# Mutations at a nanobody interface with dihydroneopterin aldolase

The target, dihydroneopterin aldolase from Sphingomonas: MAPITDRGGAHAELRITVRDLPVMADIGINPHEIGYRQPLIVSVTLGMDRVARDTIDATIDYRQVARAAEALGEQRIALIETFADRLAHACLALSGHAHWCEVTIDKPHALPAGIASITARYETADAAAGRTSAPGT

The starting nanobody (VHH): QLQLVESGGGLVQPGGSLRLSCEASGFIYDDYIDYWYRQAPGKQRELVAFITSVGYTFYADSVKGRFTISRDNAKNTVYLQMNSLRPEDTAIYYCAKRVRYDGITEVYWGKGTPVTVSS

This is the structural model for those sequences.
């Protein structure tokens, strides 16, 4: 059976998600938040362009993603945007298979009547370079 | 379309117990988190507990060890078991469900159920 890259240029995308991971973090700029840990609910999606073999070494180890999120929770970070940026880059650095990383963070304490949420998407330099070198650019 | 209905609130003596229920009806996405919040008179609404779709739980420090959040998926119902109740637990308790689909986040709220802890 031919690899997917041999099928007339067909490209399959696989996504790996760590969803709704609770991470205790000292985050936020309000005086009542500084120096106290609060829960963040973190979700990470990583995209890859290969069909994984039936082995863990052909895909992304989601336990390392969870560990990276928990490690960031051990330090003070003022903005959830910064937390998301650092997490996405850490996750991309963990895997040679991922082309992009999307991080979503919920902050349940952020609003008196709601839940603040952000989503940020980051691409590897190789993925960006591949798009600029595509035929017909 | 998703509706949340709380029940189980009431008047209780200090040291007593109550079990709050939050029944969900309508379409329920599989990417969700369930929450309990409370709001005392003159105060901001505060997070009490949450439970993720895979069963991870969080409790505010003020209720840890006394309150337990749980979910019965067969009944689409979320519970808050409140033990060793104190006068400072007096509040309107709200359930909430955050759902996520197609990059969209929506939060649904119940109408609230009052809890009064007094002699």
């Amino acid at each position: 059976m031919a690899p997917i890259t041999d099928r007339g240029g067909a490209h399959a995308e696989l996504r790996i998600t760590v969803r709704d991971l609770p991470v205790m973090a000292d985050i936020g700029i309000n005086p009542h938040e500084i120096g106290y840990r609060q829960p963040l609910i973190v979700s990470v999606t990583l995209g890859m362009d290969r069909v994984a073999r039936d082995t863990i070494d052909a895909t992304i180890d989601y336990r390392q993603v969870a560990r990276a999120a928990e490690a960031l929770g051990e330090q003070r970070i003022a903005l959830i945007e910064t937390f998301a940026d650092r997490l996405a880059h850490a996750c991309l650095a963990l895997s040679g298979h991922a082309h992009w990383c999307e991080v979503t963070i919920d902050k349940p304490h952020a609003l008196p009547a709601g839940i603040a949420s952000i989503t940020a998407r980051y691409e590897t330099a190789d993925a960006a370079a591949g798009r600029t070198s595509a035929p017909g650019t | 379309q998703l509706q949340l209905v709380e029940s189980g609130g009431g008047l209780v003596q200090p040291g007593g117990s109550l079990r709050l229920s939050c029944e969900a009806s309508g379409f329920i996405y599989d990417d969700y988190i369930d929450y309990w919040y409370r709001q005392a008179p003159g105060k901001q609404r505060e997070l009490v507990a949450f439970i993720t779709s895979v069963g991870y739980t969080f409790y505010a420090d003020s209720v840890k060890g006394r309150f337990t959040i749980s979910r019965d998926n067969a009944k689409n119902t979320v519970y808050l078991q409140m033990n060793s109740l104190r006068p400072e637990d007096t509040a309107i308790y709200y359930c909430a469900k955050r759902v996520r689909y197609d990059g969209i986040t929506e939060v649904y709220w119940g109408k609230g159920t009052p809890v009064t802890v007094s002699s």

The site spans target strands carrying charged R19, D20 and D106 and nonpolar P22, M24, P39 and I41, together with helical P108, H109, L111 and P112 and the residues just beyond them. Every structure here is predicted, and every statement about binding is inferred from those predictions without measurement.

Numbering is sequential along each chain and follows no antibody scheme. Residues belong to the binder unless marked as the target's. Each trial mutates the reference, the best design so far, and is compared with it.

## The strand face: CDR3 and CDR2

Trial 1 makes R98->H in CDR3, where the arginine forms salt bridges with target D20 and D106. The mutation is predicted to be severely damaging, and no reliable complex emerges. Histidine is shorter and mostly neutral, so it probably cannot span these carboxylates or offset their charge.

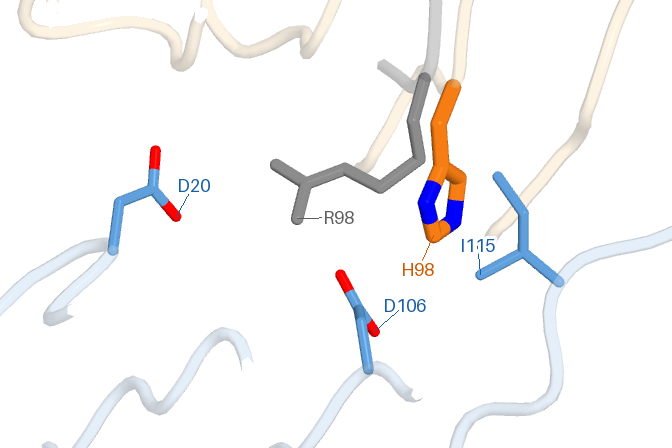
R98->H beside target D20, D106 and I115, with the old side chain gray, the new one orange and target residues blue. The close-ups each come from a single predicted structure, whose polar contacts are dashed; the description keeps to bonds found in a majority of the models.

Trial 2 tests F50->V in CDR2, replacing a ring that rests against target P39 and I41. By the model, the variant is far less likely to bind. Its placement is uncertain, but valine is plausibly too small to cover this nonpolar patch.

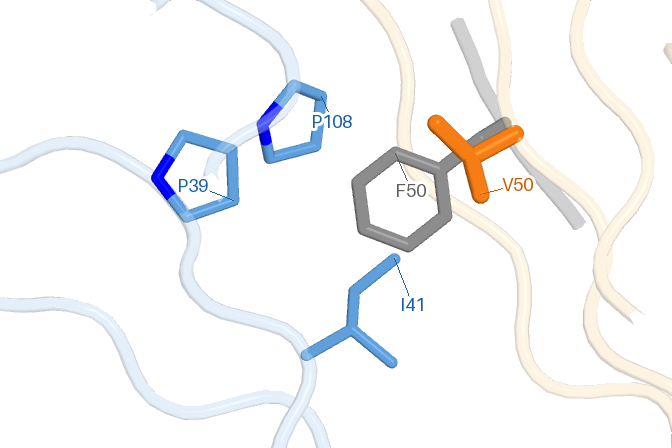
F50->V with target P39, I41 and P108.

In trial 3, R100->H replaces a CDR3 arginine that touches target T104, pairs with target D106 and hydrogen-bonds to target S117. The modelled interface deteriorates sharply, leaving no dependable arrangement. Lost reach and positive charge are again the likely causes.

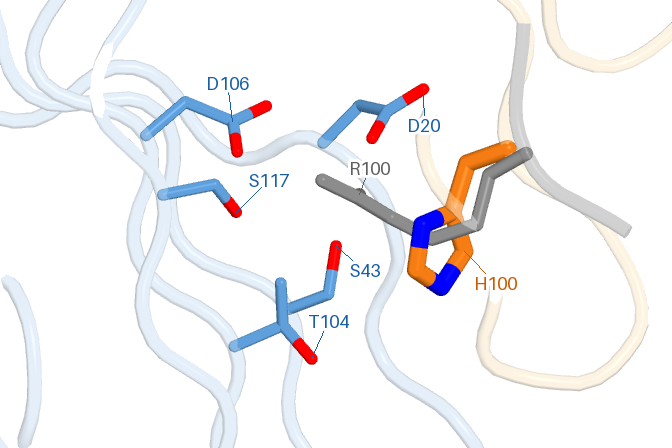
R100->H near target T104, D106 and S117.

Trial 4, F50->Y, adds a hydroxyl to the ring lying on target P39 and I41. Predicted binding is much weaker, and the new contacts cannot be trusted. Burying a polar group may be costly here; together with valine, this suggests a need for both bulk and nonpolar character.

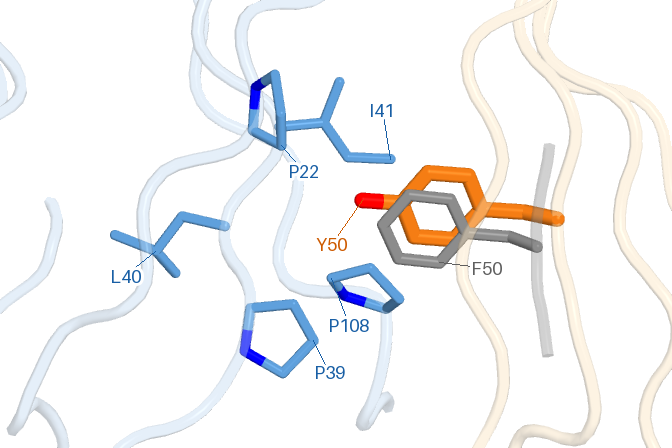
F50->Y among target P22, P39, I41 and P108.

## Around target R19 and D20

Trial 5 introduces I33->V in CDR1, where isoleucine contacts target D20 and I41. This is predicted to be advantageous, and the variant becomes the reference. V33 keeps target I41 but lets go of target D20, while framework W109 loses target A113. Less hydrophobic bulk beside a carboxylate may help, though the contacts offer no clear explanation.

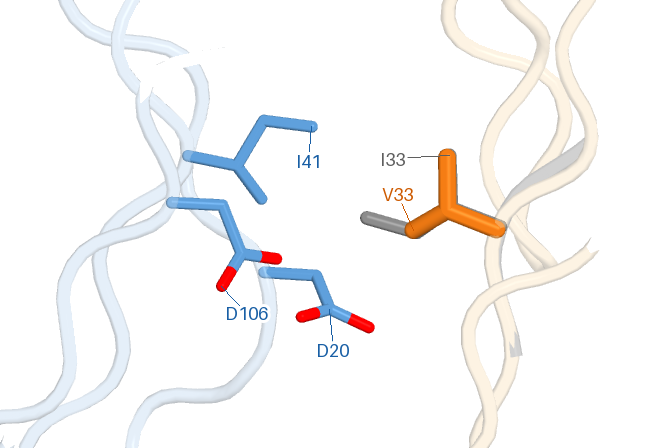
I33->V with target D20, I41 and D106.

Trial 6 applies R98->L to the arginine bridging target D20 and D106. The model finds binding far less likely and cannot place the nanobody with confidence. Leucine presumably leaves the acidic groups without a compensating charge.

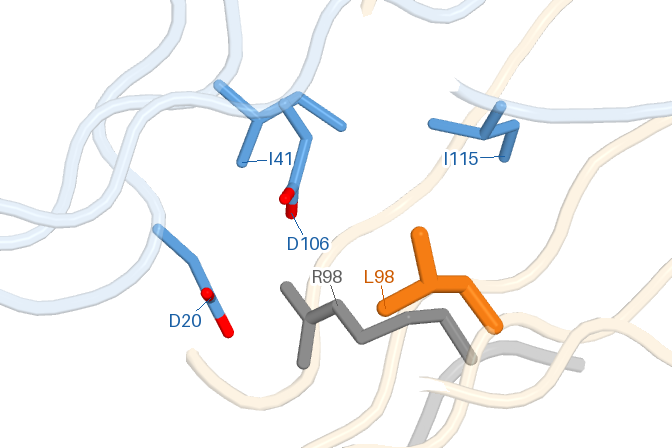
R98->L near target D20, I41 and D106.

Trial 7 combines Y32->K, F58->W and R98->K. In the reference, Y32 in CDR1 grazes target D20, F58 in CDR2 lies against target P39, and R98 pairs with target D20 and D106. The set is predicted to be highly damaging and yields no credible complex. Lysine keeps the charge at position 98 but lacks arginine's broad hydrogen-bonding group, although any of the mutations could be responsible.

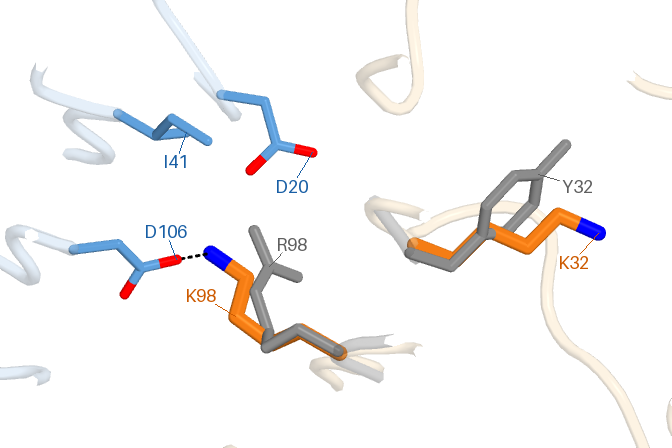
R98->K and Y32->K with target D20, I41 and D106.

Trial 8 makes R100->N, at an arginine that now forms salt bridges with target D20 and D106 and touches target T104. The variant is predicted to bind far more weakly, with no settled orientation. Like histidine, asparagine can hydrogen-bond but probably lacks the necessary length and charge.

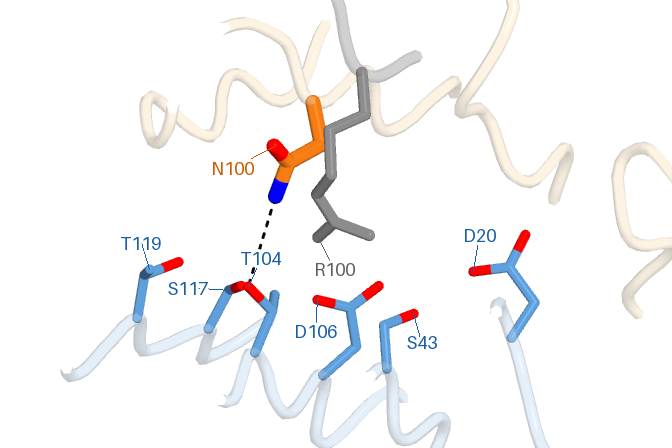
R100->N near target D20, T104 and D106.

In trial 9, S53->D alters a CDR2 serine in marginal contact with target R19. The modelled interface deteriorates greatly, and its geometry becomes uncertain. Although aspartate could pair with that arginine, repulsion from neighbouring target D20 may dominate.

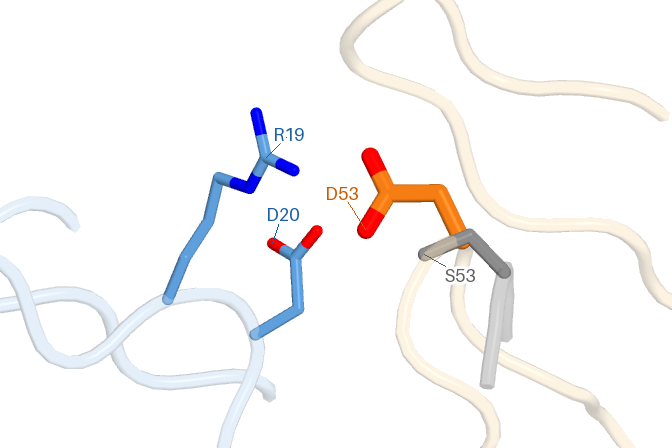
S53->D beside target R19 and D20.

Trial 10 tests R98->N, again at the partner of target D20 and D106. Binding is much less likely by the model, which gives no trustworthy placement. Polarity alone appears to be no substitute for a long, positive side chain.

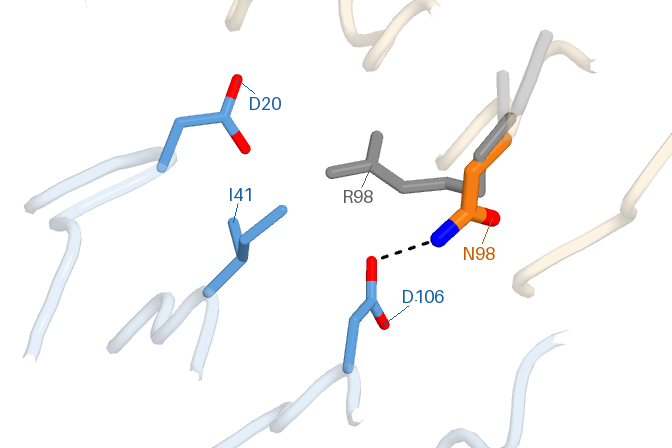
R98->N with target D20, I41 and D106.

## The nonpolar patch and the CDR1 contacts

Trial 11 makes Y56->A in CDR2, where tyrosine leans on target P22. The modelled interface improves, and A56 joins V33 in the reference. Alanine still touches target P22; elsewhere, W109 regains target A113 and R100 loses target T104. A methyl group seems sufficient here, and removing the ring may let the binder settle more comfortably.

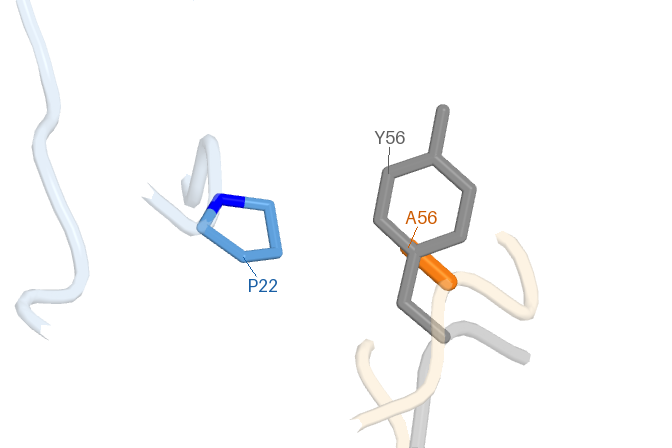
Y56->A against target P22.

Trial 12 brings together Y35->L, A56->L and R98->K. Y35 in CDR1 covers target I41, P108 and I115, A56 meets target P22, and R98 bridges target D20 and D106. Much weaker binding is predicted, with no reliable structure to inspect. R98->K is shared with trial 7, which makes it suspect, but its effect is not isolated.

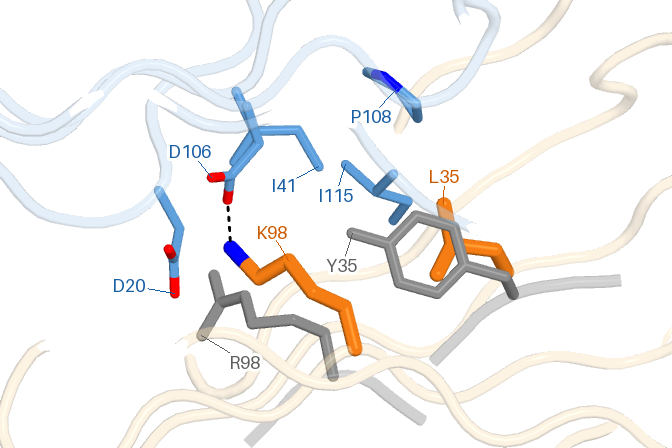
R98->K and Y35->L among target D20, I41, D106, P108 and I115.

Trial 13, D31->N, neutralizes a CDR1 aspartate that forms a salt bridge with target R19 but sits near the like charge of target D20. The mutation is predicted to be tolerated, with essentially no change, and is not carried forward. N31 still lies against target R19. The lost attraction and the relieved repulsion may roughly cancel.

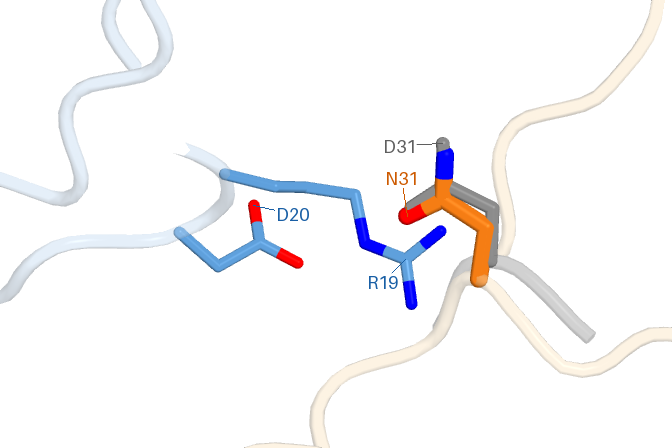
D31->N beside target R19 and D20.

Trial 14 combines D31->Y, F58->Y and R100->L. Beforehand, D31 pairs with target R19, F58 contacts target M24 and P39, and R100 bridges target D20 and D106. The combination is predicted to be very damaging, and the binding mode is unresolved. Losing R100 would fit trials 3 and 8, though either tyrosine may contribute.

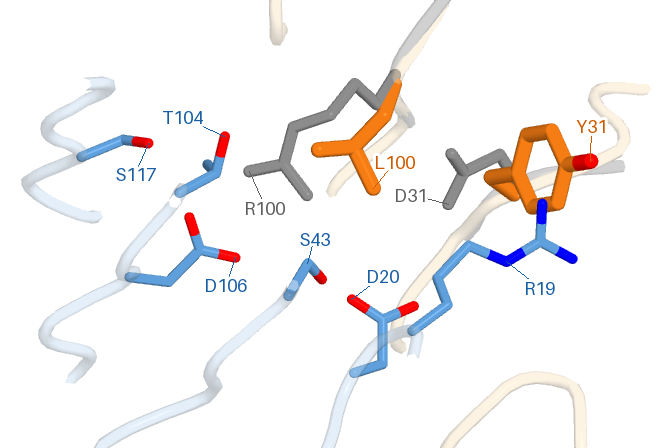
R100->L and D31->Y, laid onto the earlier design's pose, near target R19, D20 and D106.

Trial 15 makes Y35->H, changing the ring that spans target I41, P108 and I115. The variant is predicted to bind more weakly and is set aside. H35 retains only target I115, suggesting that a smaller, more polar ring covers this surface less well.

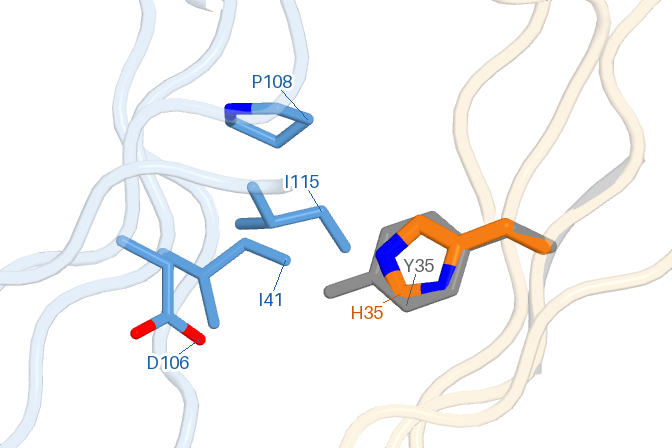
Y35->H with target I41, P108 and I115.

## Around target L111 to A116

Trial 16 combines D31->N, S53->G and V107->Y. D31 pairs with target R19, S53 just brushes the same residue, and V107 in CDR3 sits on target I115. Tighter binding is predicted, and all three mutations enter the reference.

N31 stays against target R19, G53 has no consistent partner, and Y107 reaches target L111 and A116. Framework Y37 gains target L111 and P112 and F50 gains target P108, while Y35 loses target I115 and W109 loses target A113. Broader packing around the helical residues may explain the gain, but this trial cannot assign it to one mutation.

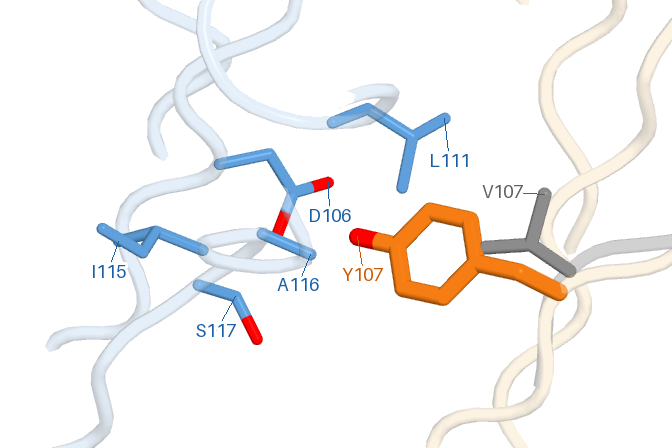
V107->Y among target L111, I115 and A116.

Trial 17, Y107->F, removes the hydroxyl from the ring touching target L111 and A116. The modelled interface deteriorates, so tyrosine stays. F107 contacts target I115 instead, as Y35 and Y37 now do. Y37 loses target L111 and P112, and framework R45 loses target P112. The hydroxyl may favor the seating against the helical residues, although no hydrogen bond is identified for it.

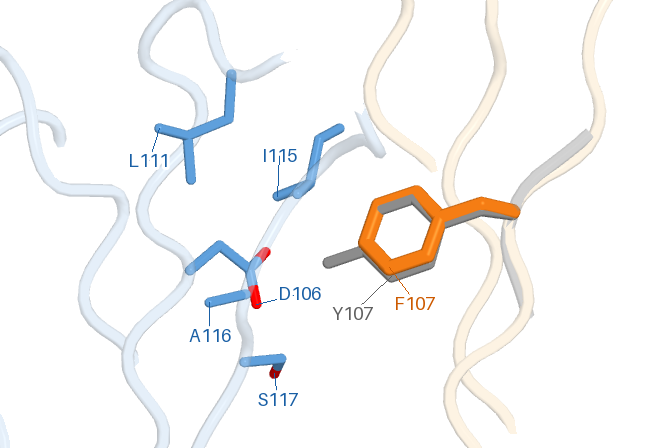
Y107->F with target L111, I115 and A116.

Trial 18 makes Y107->T at the same contact with target L111 and A116. By the model, this variant is far less likely to bind, and its position is ill defined. Threonine offers a hydroxyl without the ring, so the site appears to favor tyrosine's combination of aromatic bulk and polar tip.

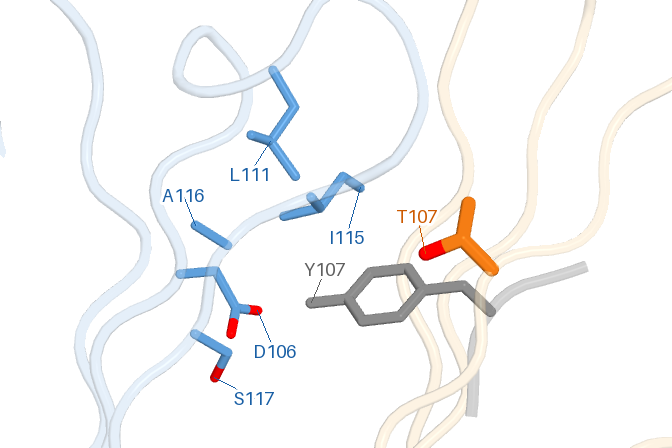
Y107->T near target L111, I115 and A116.

## The whole interface

The best design comes from trial 16 and carries D31->N, I33->V, S53->G, Y56->A and V107->Y. Its interface is modelled with confidence, and it is predicted to be far more likely to bind than the starting nanobody.

Its sequence: QLQLVESGGGLVQPGGSLRLSCEASGFIYDNYVDYWYRQAPGKQRELVAFITGVGATFYADSVKGRFTISRDNAKNTVYLQMNSLRPEDTAIYYCAKRVRYDGITEYYWGKGTPVTVSS

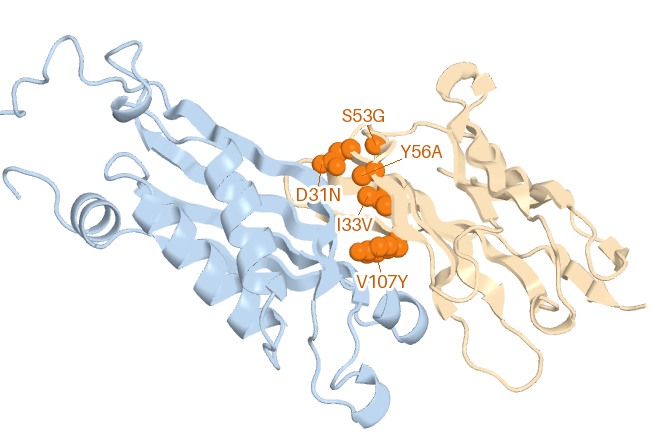
The final complex, with the target pale blue, the binder pale orange and side chains that differ from the start as orange spheres.

The predictions favor arginines at binder positions 98 and 100, forming salt bridges with target D20 and D106. Around them, they favor aromatic packing: phenylalanine at 50 over target P22, P39, I41 and P108, tyrosine at 35 on target I41 and P108, and tyrosine at 107 against target L111 and A116. Framework Y37, R45, L47 and W109 cover the helical residues, with Y37 hydrogen-bonding to the backbone of target P108, though these positions are untested. F58 meets target M24 and P39 but is never varied alone.

Smaller side chains suit positions 33 and 56 in the model, while N31 and G53 are compatible without a demonstrated benefit of their own. The predictions argue against shorter, neutral replacements for either arginine, aspartate at 53, valine or tyrosine at 50, histidine at 35, and removing either the hydroxyl or the ring at 107.